# Side-chain replacements in a minibinder for a DUF2147 protein

The site on this DUF2147 domain-containing protein from Bacteroidota posed a mixed chemical problem. Valines and phenylalanines lay among lysine, arginine and glutamate side chains, so a binder had to cover nonpolar surface while accommodating charges of both signs. All structures here were modelled, and each change was judged from those predictions, without measurement.

Target sequence: MIGSKKLFLLLCILFCSTWTNAQTSITGIWNTGKENSIVEIYEDNGELFGKIISSDRAEVVGKINLRNLENKGDHWEGELFVFKRRSWYDVSIHEENDTLYLVISVGFFEKEVQWPRG

Starting binder sequence: SPSPEEVFAFLYRLYRRVKAEGSREAYEALLRVILAFRDYFRRQGDEEAARELQQAAENLAFVINFD

Computed backbone of the complex, before any changes:
């Protein structure tokens, strides 16, 4: 059972596995710890977005709160919508141990928040 | 008399120290310093510098109270 077609399929599976693992670091379901808000980071047409999928604030459910996410290798950069300020802010994001670390730029000040998976 | 540029450079250096300490008290002290410089520039008639310092104070207050 070592025909060239089976070897090719095995190599395709291996390539797909490595590709999938590289793209999953920040995708998934994240708990903001604020107003019971849950954010899904997902891929749509090769681009990553964050959407609020559950919240005590019904009016924000379904809204995009992360956009323009660019992979910088060891972290992601993009914009976060801050509903209290009704504005988009530059954000730097990395994942470590099933937790997103977000650094939000507010003028020349910074605020770090953590969103555990789940 | 310090210029607005000198004040902002000083405030940025002070912020780096406050961030490294990380205490709420240090952040609140920085806020008071920003407001004091805002009041100083208002008394000098430099409304642009005062407006910039007011914005910095509002930004820092938001950071302090970001939960």
């Amino acid at each position: 059972m070592i025909g060239s077609k089976k070897l090719f399929l095995l190599l395709c599976i291996l390539f797909c596995s490595t590709w999938t693992n590289a793209q999953t670091s920040i995708t998934g379901i994240w708990n903001t710890g604020k107003e019971n808000s849950i954010v899904e980071i997902y891929e749509d047409n090769g681009e990553l977005f964050g959407k609020i999928i559950s919240s005590d604030r019904a009016e924000v459910v379904g809204k995009i709160n992360l956009r323009n996410l660019e992979n910088k290798g060891d972290h992601w950069e993009g914009e976060l919508f801050v509903f209290k300020r009704r504005s988009w802010y530059d954000v730097s994001i990395h994942e470590e141990n099933d937790t997103l670390y977000l650094v939000i730029s507010v003028g020349f000040f910074e605020k770090e928040v953590q969103w555990p998976r789940g | 008399s310090p210029s607005p540029e000198e004040v902002f450079a000083f405030l940025y250096r002070l912020y780096r120290r406050v961030k490294a300490e990380g205490s709420r008290e240090a952040y609140e002290a920085l806020l008071r310093v920003i407001l004091a410089f805002r009041d100083y520039f208002r008394r000098q008639g430099d409304e642009e510098a005062a407006r910039e310092l007011q914005q910095a104070a509002e930004n820092l207050a938001f950071v302090i109270n970001f939960d």

The binder had 67 residues, so all higher numbers belong to the target, as does K34. The site comprised strand residues V82, V106, F109, E110 and K111 and loop residues K34, K84, R85, G107 and F108. Initially, binder helix 1 faced F108 to E110, helix 3 lay against V82, R85, V106, F109 and K111, and the terminal loop reached I104, V113 and K34. Each candidate was compared with the working design, the best found up to that point.

## F62H and F66M

In helix 3, F62 packed against V82, R85 and V106, while F66 in the terminal loop covered I104, K111 and V113. Replacing both was computed to be strongly unfavorable. H62 hydrogen-bonded to R85 and Y89 but left V82, and M66 left V113. Binder E58 and N59 also lost their hydrogen bonds to R85. The new polar contacts apparently could not compensate.

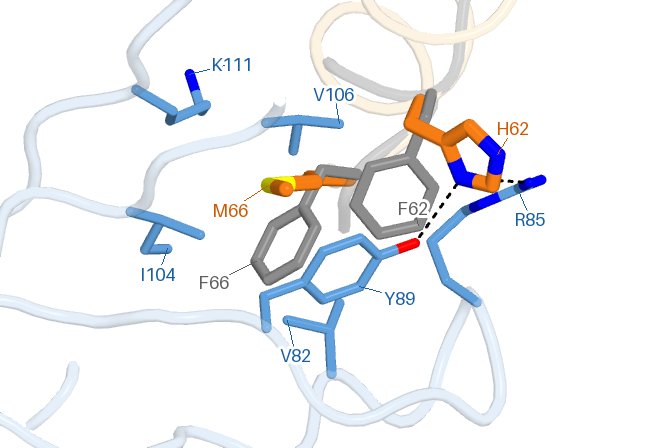
F62H and F66M near V82, R85, I104 and K111, with old side chains gray, new ones orange and target residues blue. These views use one predicted model apiece and draw its polar contacts as dashes; only those that persist from model to model count as bonds in the text.

## N59Q and F62Y

N59, in helix 3, hydrogen-bonded to R85 and packed on V106 and F109, while F62 reached V82. The predicted effect of lengthening the amide and adding a ring hydroxyl was strongly negative. Q59 bonded to the F108 backbone instead of R85, and Y62 lost V82, suggesting that even conservative replacements could loosen this patch.

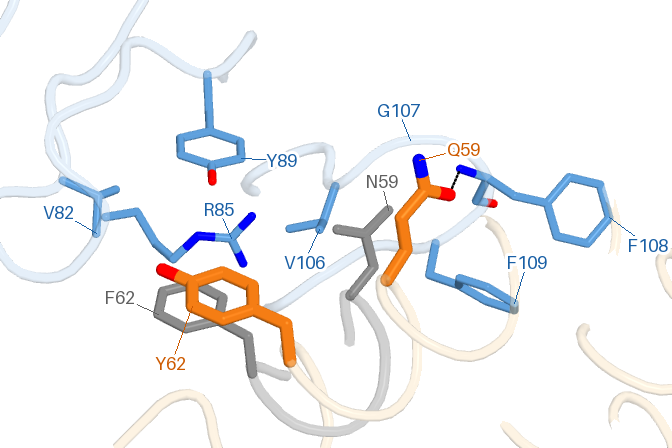
N59Q and F62Y beside V82, R85, V106 and F108.

## Y15L and L60F

Y15, in helix 1, packed on F108 and F109 and hydrogen-bonded to the E110 backbone. L60 met F109 from helix 3. The pair of replacements was computed to be highly unfavorable, and no reliable binding mode emerged. Leucine lacked the hydroxyl, and phenylalanine may have crowded F109.

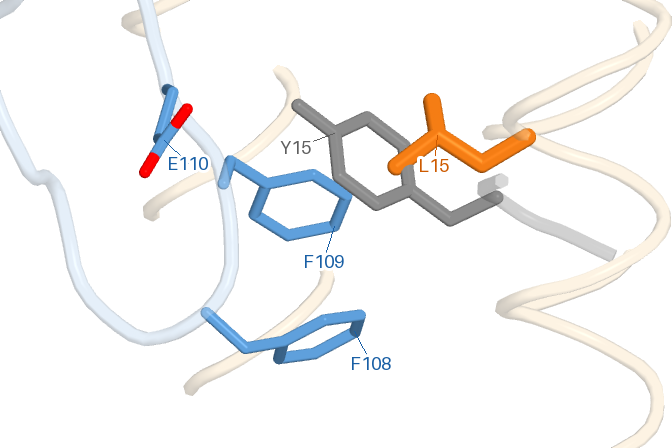
Y15L with F108, F109 and E110.

## Y15N, I34L and N59S

This candidate shortened Y15 and N59, the hydrogen-bond partners of E110 and R85, and altered binder I34, which grazed F109 from helix 2. The predicted effect was severely negative, leaving the binder's placement uncertain. The shorter side chains may have fallen short of their partners.

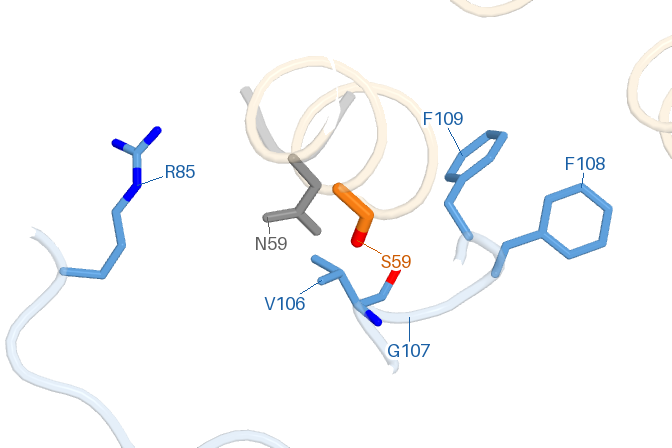
N59S near R85, V106 and F109.

## K19N, A56Y and L60M

K19, in helix 1, formed a salt bridge with E110. In helix 3, A56 brushed F109 and L60 packed against it. Together the replacements were computed to be unfavorable. M60 retained F109, but N19 found no stable partner and Y56 only skimmed F108 and F109. Losing the salt bridge and two hydrogen bonds to R85 plausibly outweighed the extra packing by F62 and F66.

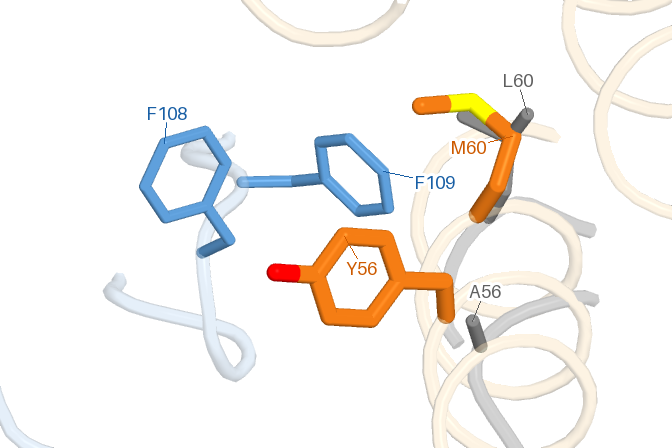
A56Y and L60M facing F108 and F109.

## F62L and F66K

The rings on V82 and I104 gave way to leucine and lysine, respectively. A large negative effect was predicted. L62 kept R85 and V106 but lost V82, and K66 made no lasting contact, perhaps repelled by K111. New backbone hydrogen bonds from binder residues 62 and 65 to K111 did not offset this.

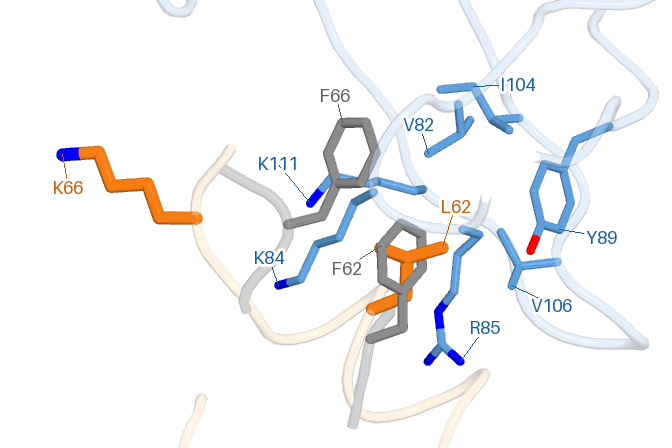
F62L and F66K near V82, R85, I104 and K111.

## I34Y and N59D

Binder I34 lay at the edge of F109, and N59 offered R85 a neutral hydrogen bond. Replacing them was computed to be favorable, and this candidate became the working design. Y34 packed on F109, while D59 formed a salt bridge with R85 and retained V106 and F109. Aspartate probably suited the site by adding a complementary charge at asparagine's size, although Y34 could share the credit. Binder F8, Y12 and Y15 all lost contact with F108.

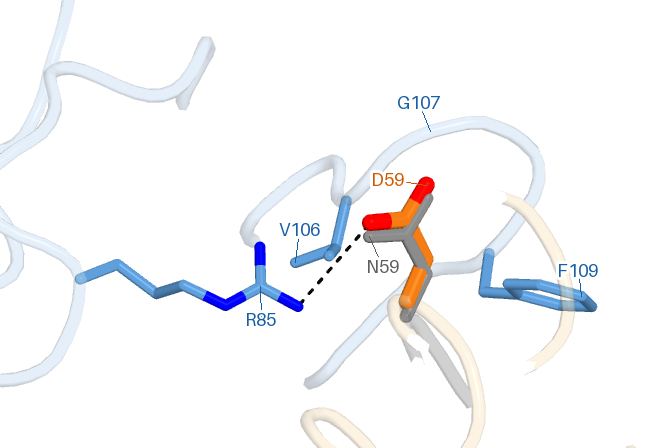
N59D with R85, V106 and F109.

## F8W, E21D and F66Y

F8 and E21, both in helix 1, now had no consistent target contact, whereas F66 covered I104, K111 and V113. The predicted effect was positive, and all three replacements were carried forward. W8 reached F108, Y66 added the target's K34 to its predecessor's contacts, and D21 remained uninvolved. The larger rings probably extended the packing, though neither was tested alone.

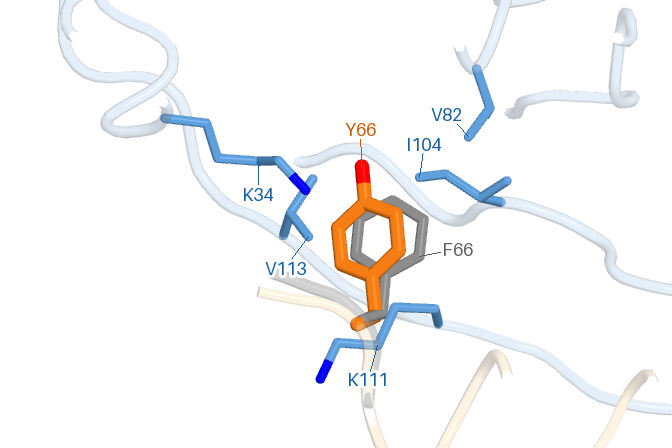
F66Y among target residues K34, I104, K111 and V113.

## F62A and D67N

F62 still lay on V82, R85 and V106, while terminal D67 now only grazed the target's K34. Removing the ring and the charge was computed to be very unfavorable. A62 touched Y89 and V106, N67 made only glancing contacts, and the D59–R85 salt bridge disappeared despite new contacts elsewhere. The ring may have helped position R85.

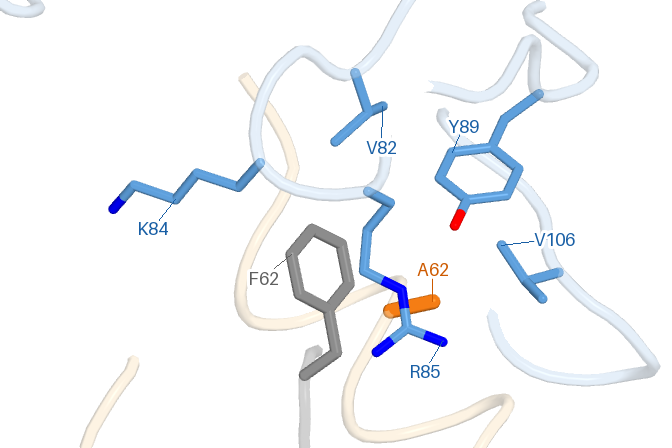
F62A near V82, R85, Y89 and V106.

## Y12D and Y66P

Y12, in helix 1, had no persistent contact, whereas Y66 packed on target residues K34, I104, K111 and V113. The calculation found the pair favorable, and both entered the working design. D12 stayed off the target and P66 merely brushed K34. However, F62 gained packing and a backbone hydrogen bond with K111, and V63 reached E110. Proline may have reshaped the loop and let helix 3 settle, but its contribution was not isolated.

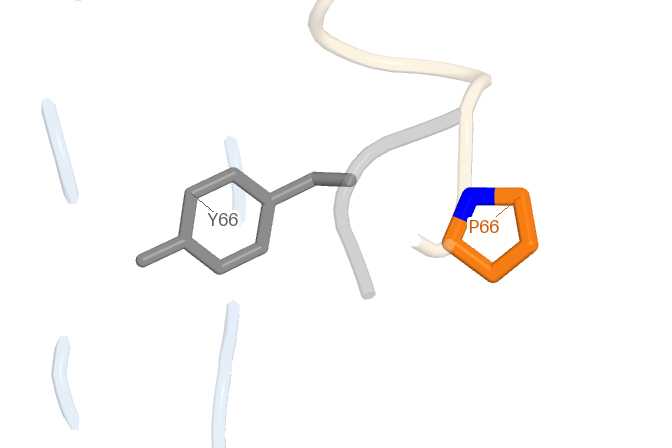
Y66P, with no target residue close enough to be drawn.

## K19Y and F62K

K19 paired with E110, and F62 now contacted V82, K84, R85, V106 and K111. The predicted effect was strongly negative, with no dependable complex. Tyrosine could not preserve the salt bridge, and K62 would have brought positive charge to three basic residues.

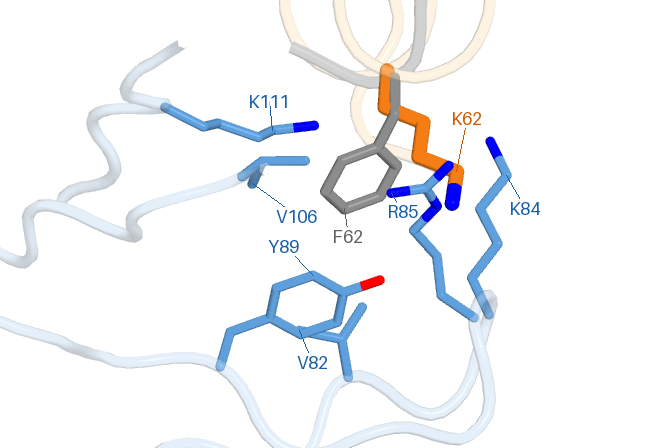
F62K beside V82, K84, R85 and K111.

## Y34S, D59W and L60V

Binder Y34, D59 and L60 all packed on F109, and D59 also paired with R85. Changing all three was computed to be highly unfavorable, and the binder could not be placed with confidence. The likely costs were thinner cover for F109 and a bulky neutral ring in place of the carboxylate.

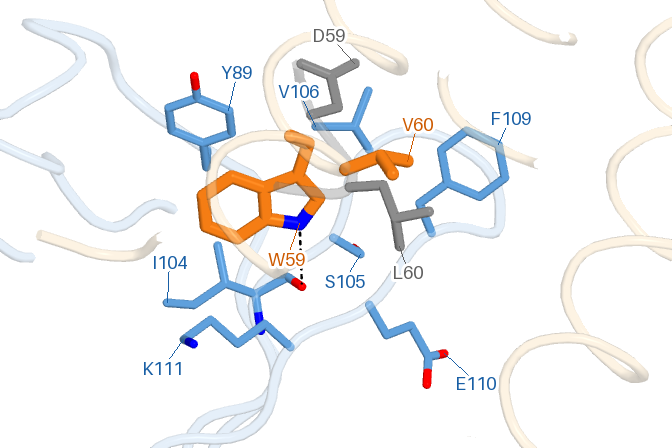
D59W and L60V near V106, F109, E110 and K111.

## D59K, L60V and V63H

Along helix 3, D59 engaged R85, L60 met F109, and V63 packed on V106, E110 and K111. The replacements had a large negative predicted effect. The binder adopted a different orientation, with all three new residues on F108 and K59 paired with E110. Charge reversal beside R85 may have driven the shift.

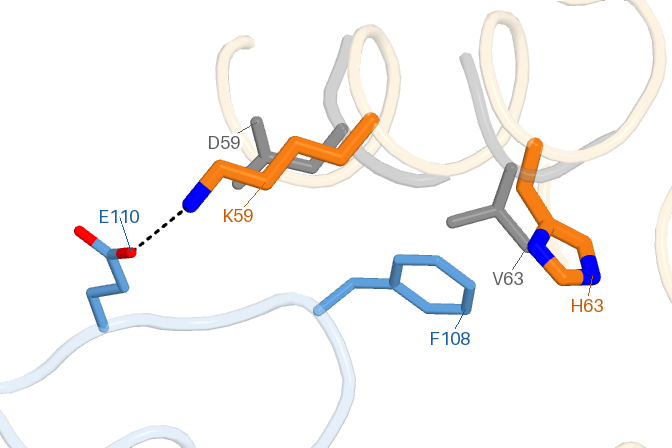
D59K and V63H with F108 and E110.

## F62L and P66V

F62 spanned five target residues, whereas P66 scarcely reached the target's K34. This candidate was computed to be strongly unfavorable. V66 gained V82, Y89, I104 and K111, but L62 touched only Y89 and V106. The D59–R85 salt bridge and the N65 backbone bond to K111 vanished, and binder R24 approached the like-charged K84. Added loop packing apparently could not repay these costs.

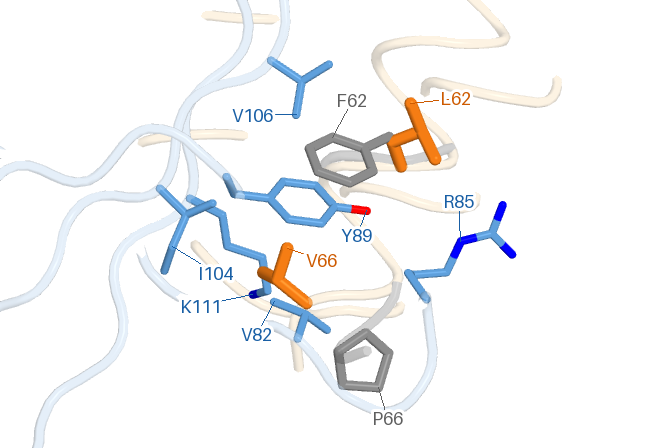
F62L and P66V near V82, Y89, I104 and V106.

## K19A, Y34R and F62G

These replacements removed the binder's charge at E110, one of its rings on F109 and its ring between V82 and V106. The predicted effect was severely negative, and no credible arrangement was found. Any of these losses could have contributed, and glycine may also have weakened helix 3.

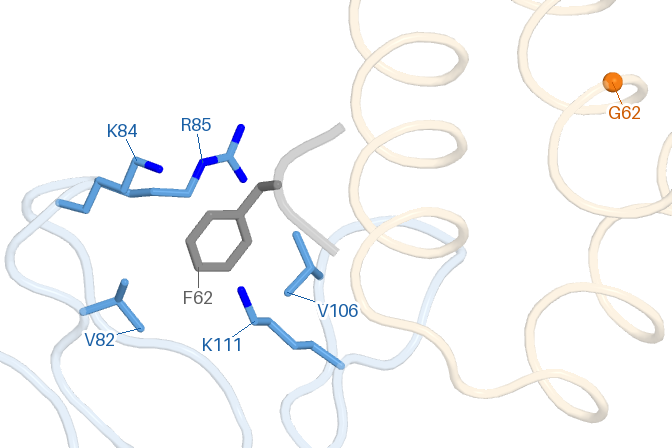
F62G near V82, R85, V106 and K111.

## L30Y, A56L and L60I

Binder L30, in helix 2, made no regular contact, A56 now packed on F108, and L60 lay on F109. The combination was computed to be very unfavorable. All three new side chains packed on F109, while W8 and position 56 lost F108. Added bulk around one target ring may have displaced the binder from the other.

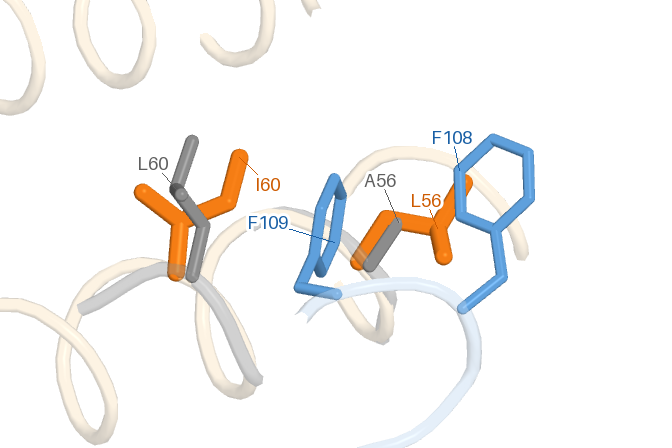
A56L and L60I against F108 and F109.

## A56V and D59H

A56 sat against F108, one helical turn from D59 and its salt bridge with R85. A strongly negative effect was predicted, without a well-defined binding mode. Histidine lacked the negative charge, and branched valine may have fitted poorly where alanine had sufficed.

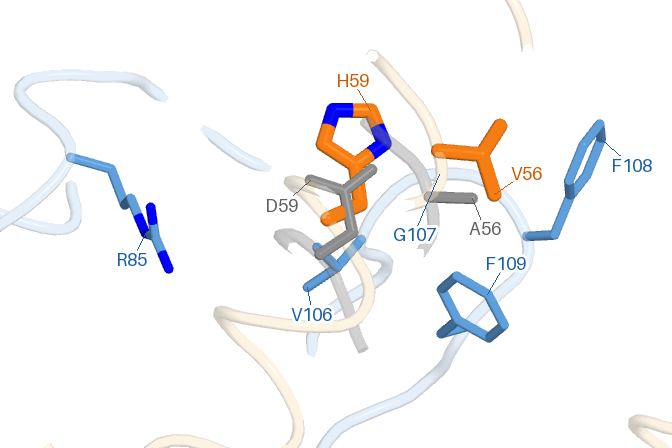
A56V and D59H near R85, F108 and F109.

## Y15M and L60M

Y15 and L60 both packed on F109, and Y15 also bonded to the E110 backbone. The two methionines were computed to be highly unfavorable. Both retained F109, but the hydrogen bond and the K19–E110 salt bridge were lost, suggesting that nonpolar contact alone was insufficient here.

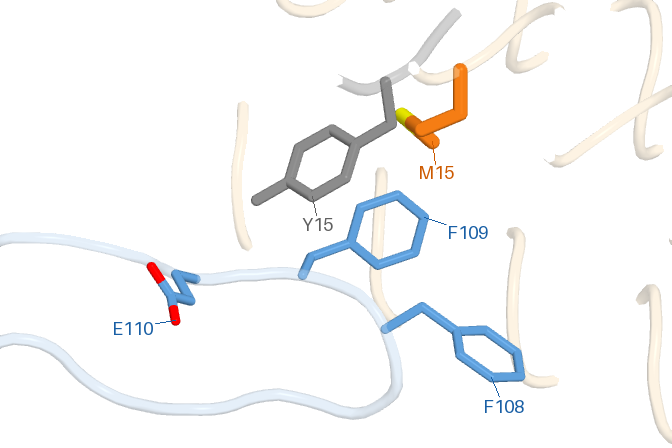
Y15M beside F108, F109 and E110.

## What the predictions favored

The best design overall arose from the Y12D and Y66P candidate. It carried F8W, Y12D, E21D, I34Y, N59D and F66P relative to the start, over which it was computed to be much more favorable, and its interface was modelled with confidence.

Final binder sequence: SPSPEEVWAFLDRLYRRVKADGSREAYEALLRVYLAFRDYFRRQGDEEAARELQQAAEDLAFVINPD

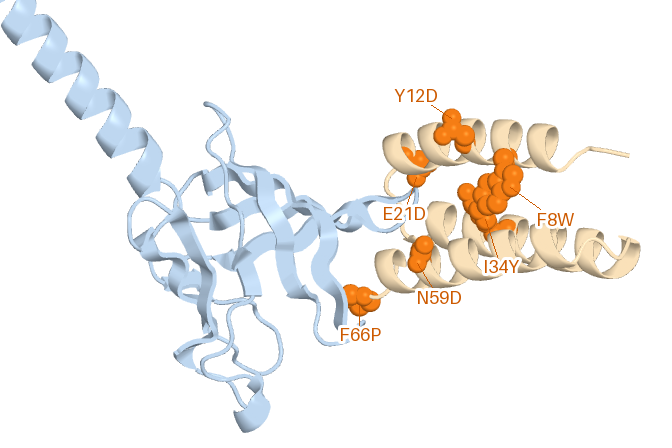
The final complex, with the target pale blue, the binder pale orange and side chains that differ from the start as orange spheres.

Because replacements were always combined, these preferences remain inferences. The predictions favored phenylalanine at binder position 62, between the target's valines and basic side chains, and a short acid at 59 to pair with R85. Every candidate that replaced F62 fared much worse, even with tyrosine or leucine. Target E110 was best served by Y15 at its backbone and K19 at its carboxylate. Binder Y15, Y34 and L60 enclosed F109, while W8 and the small A56 met F108. V63 covered V106 and K111, and the backbone of residues 62 and 65 bonded to K111. Position 66 did not require a ring, at least alongside D12.

The predictions argued against positive charge at 59 or 62, extra bulk at 56, replacing L60, and giving up the polar contacts to R85 and E110 for additional nonpolar packing.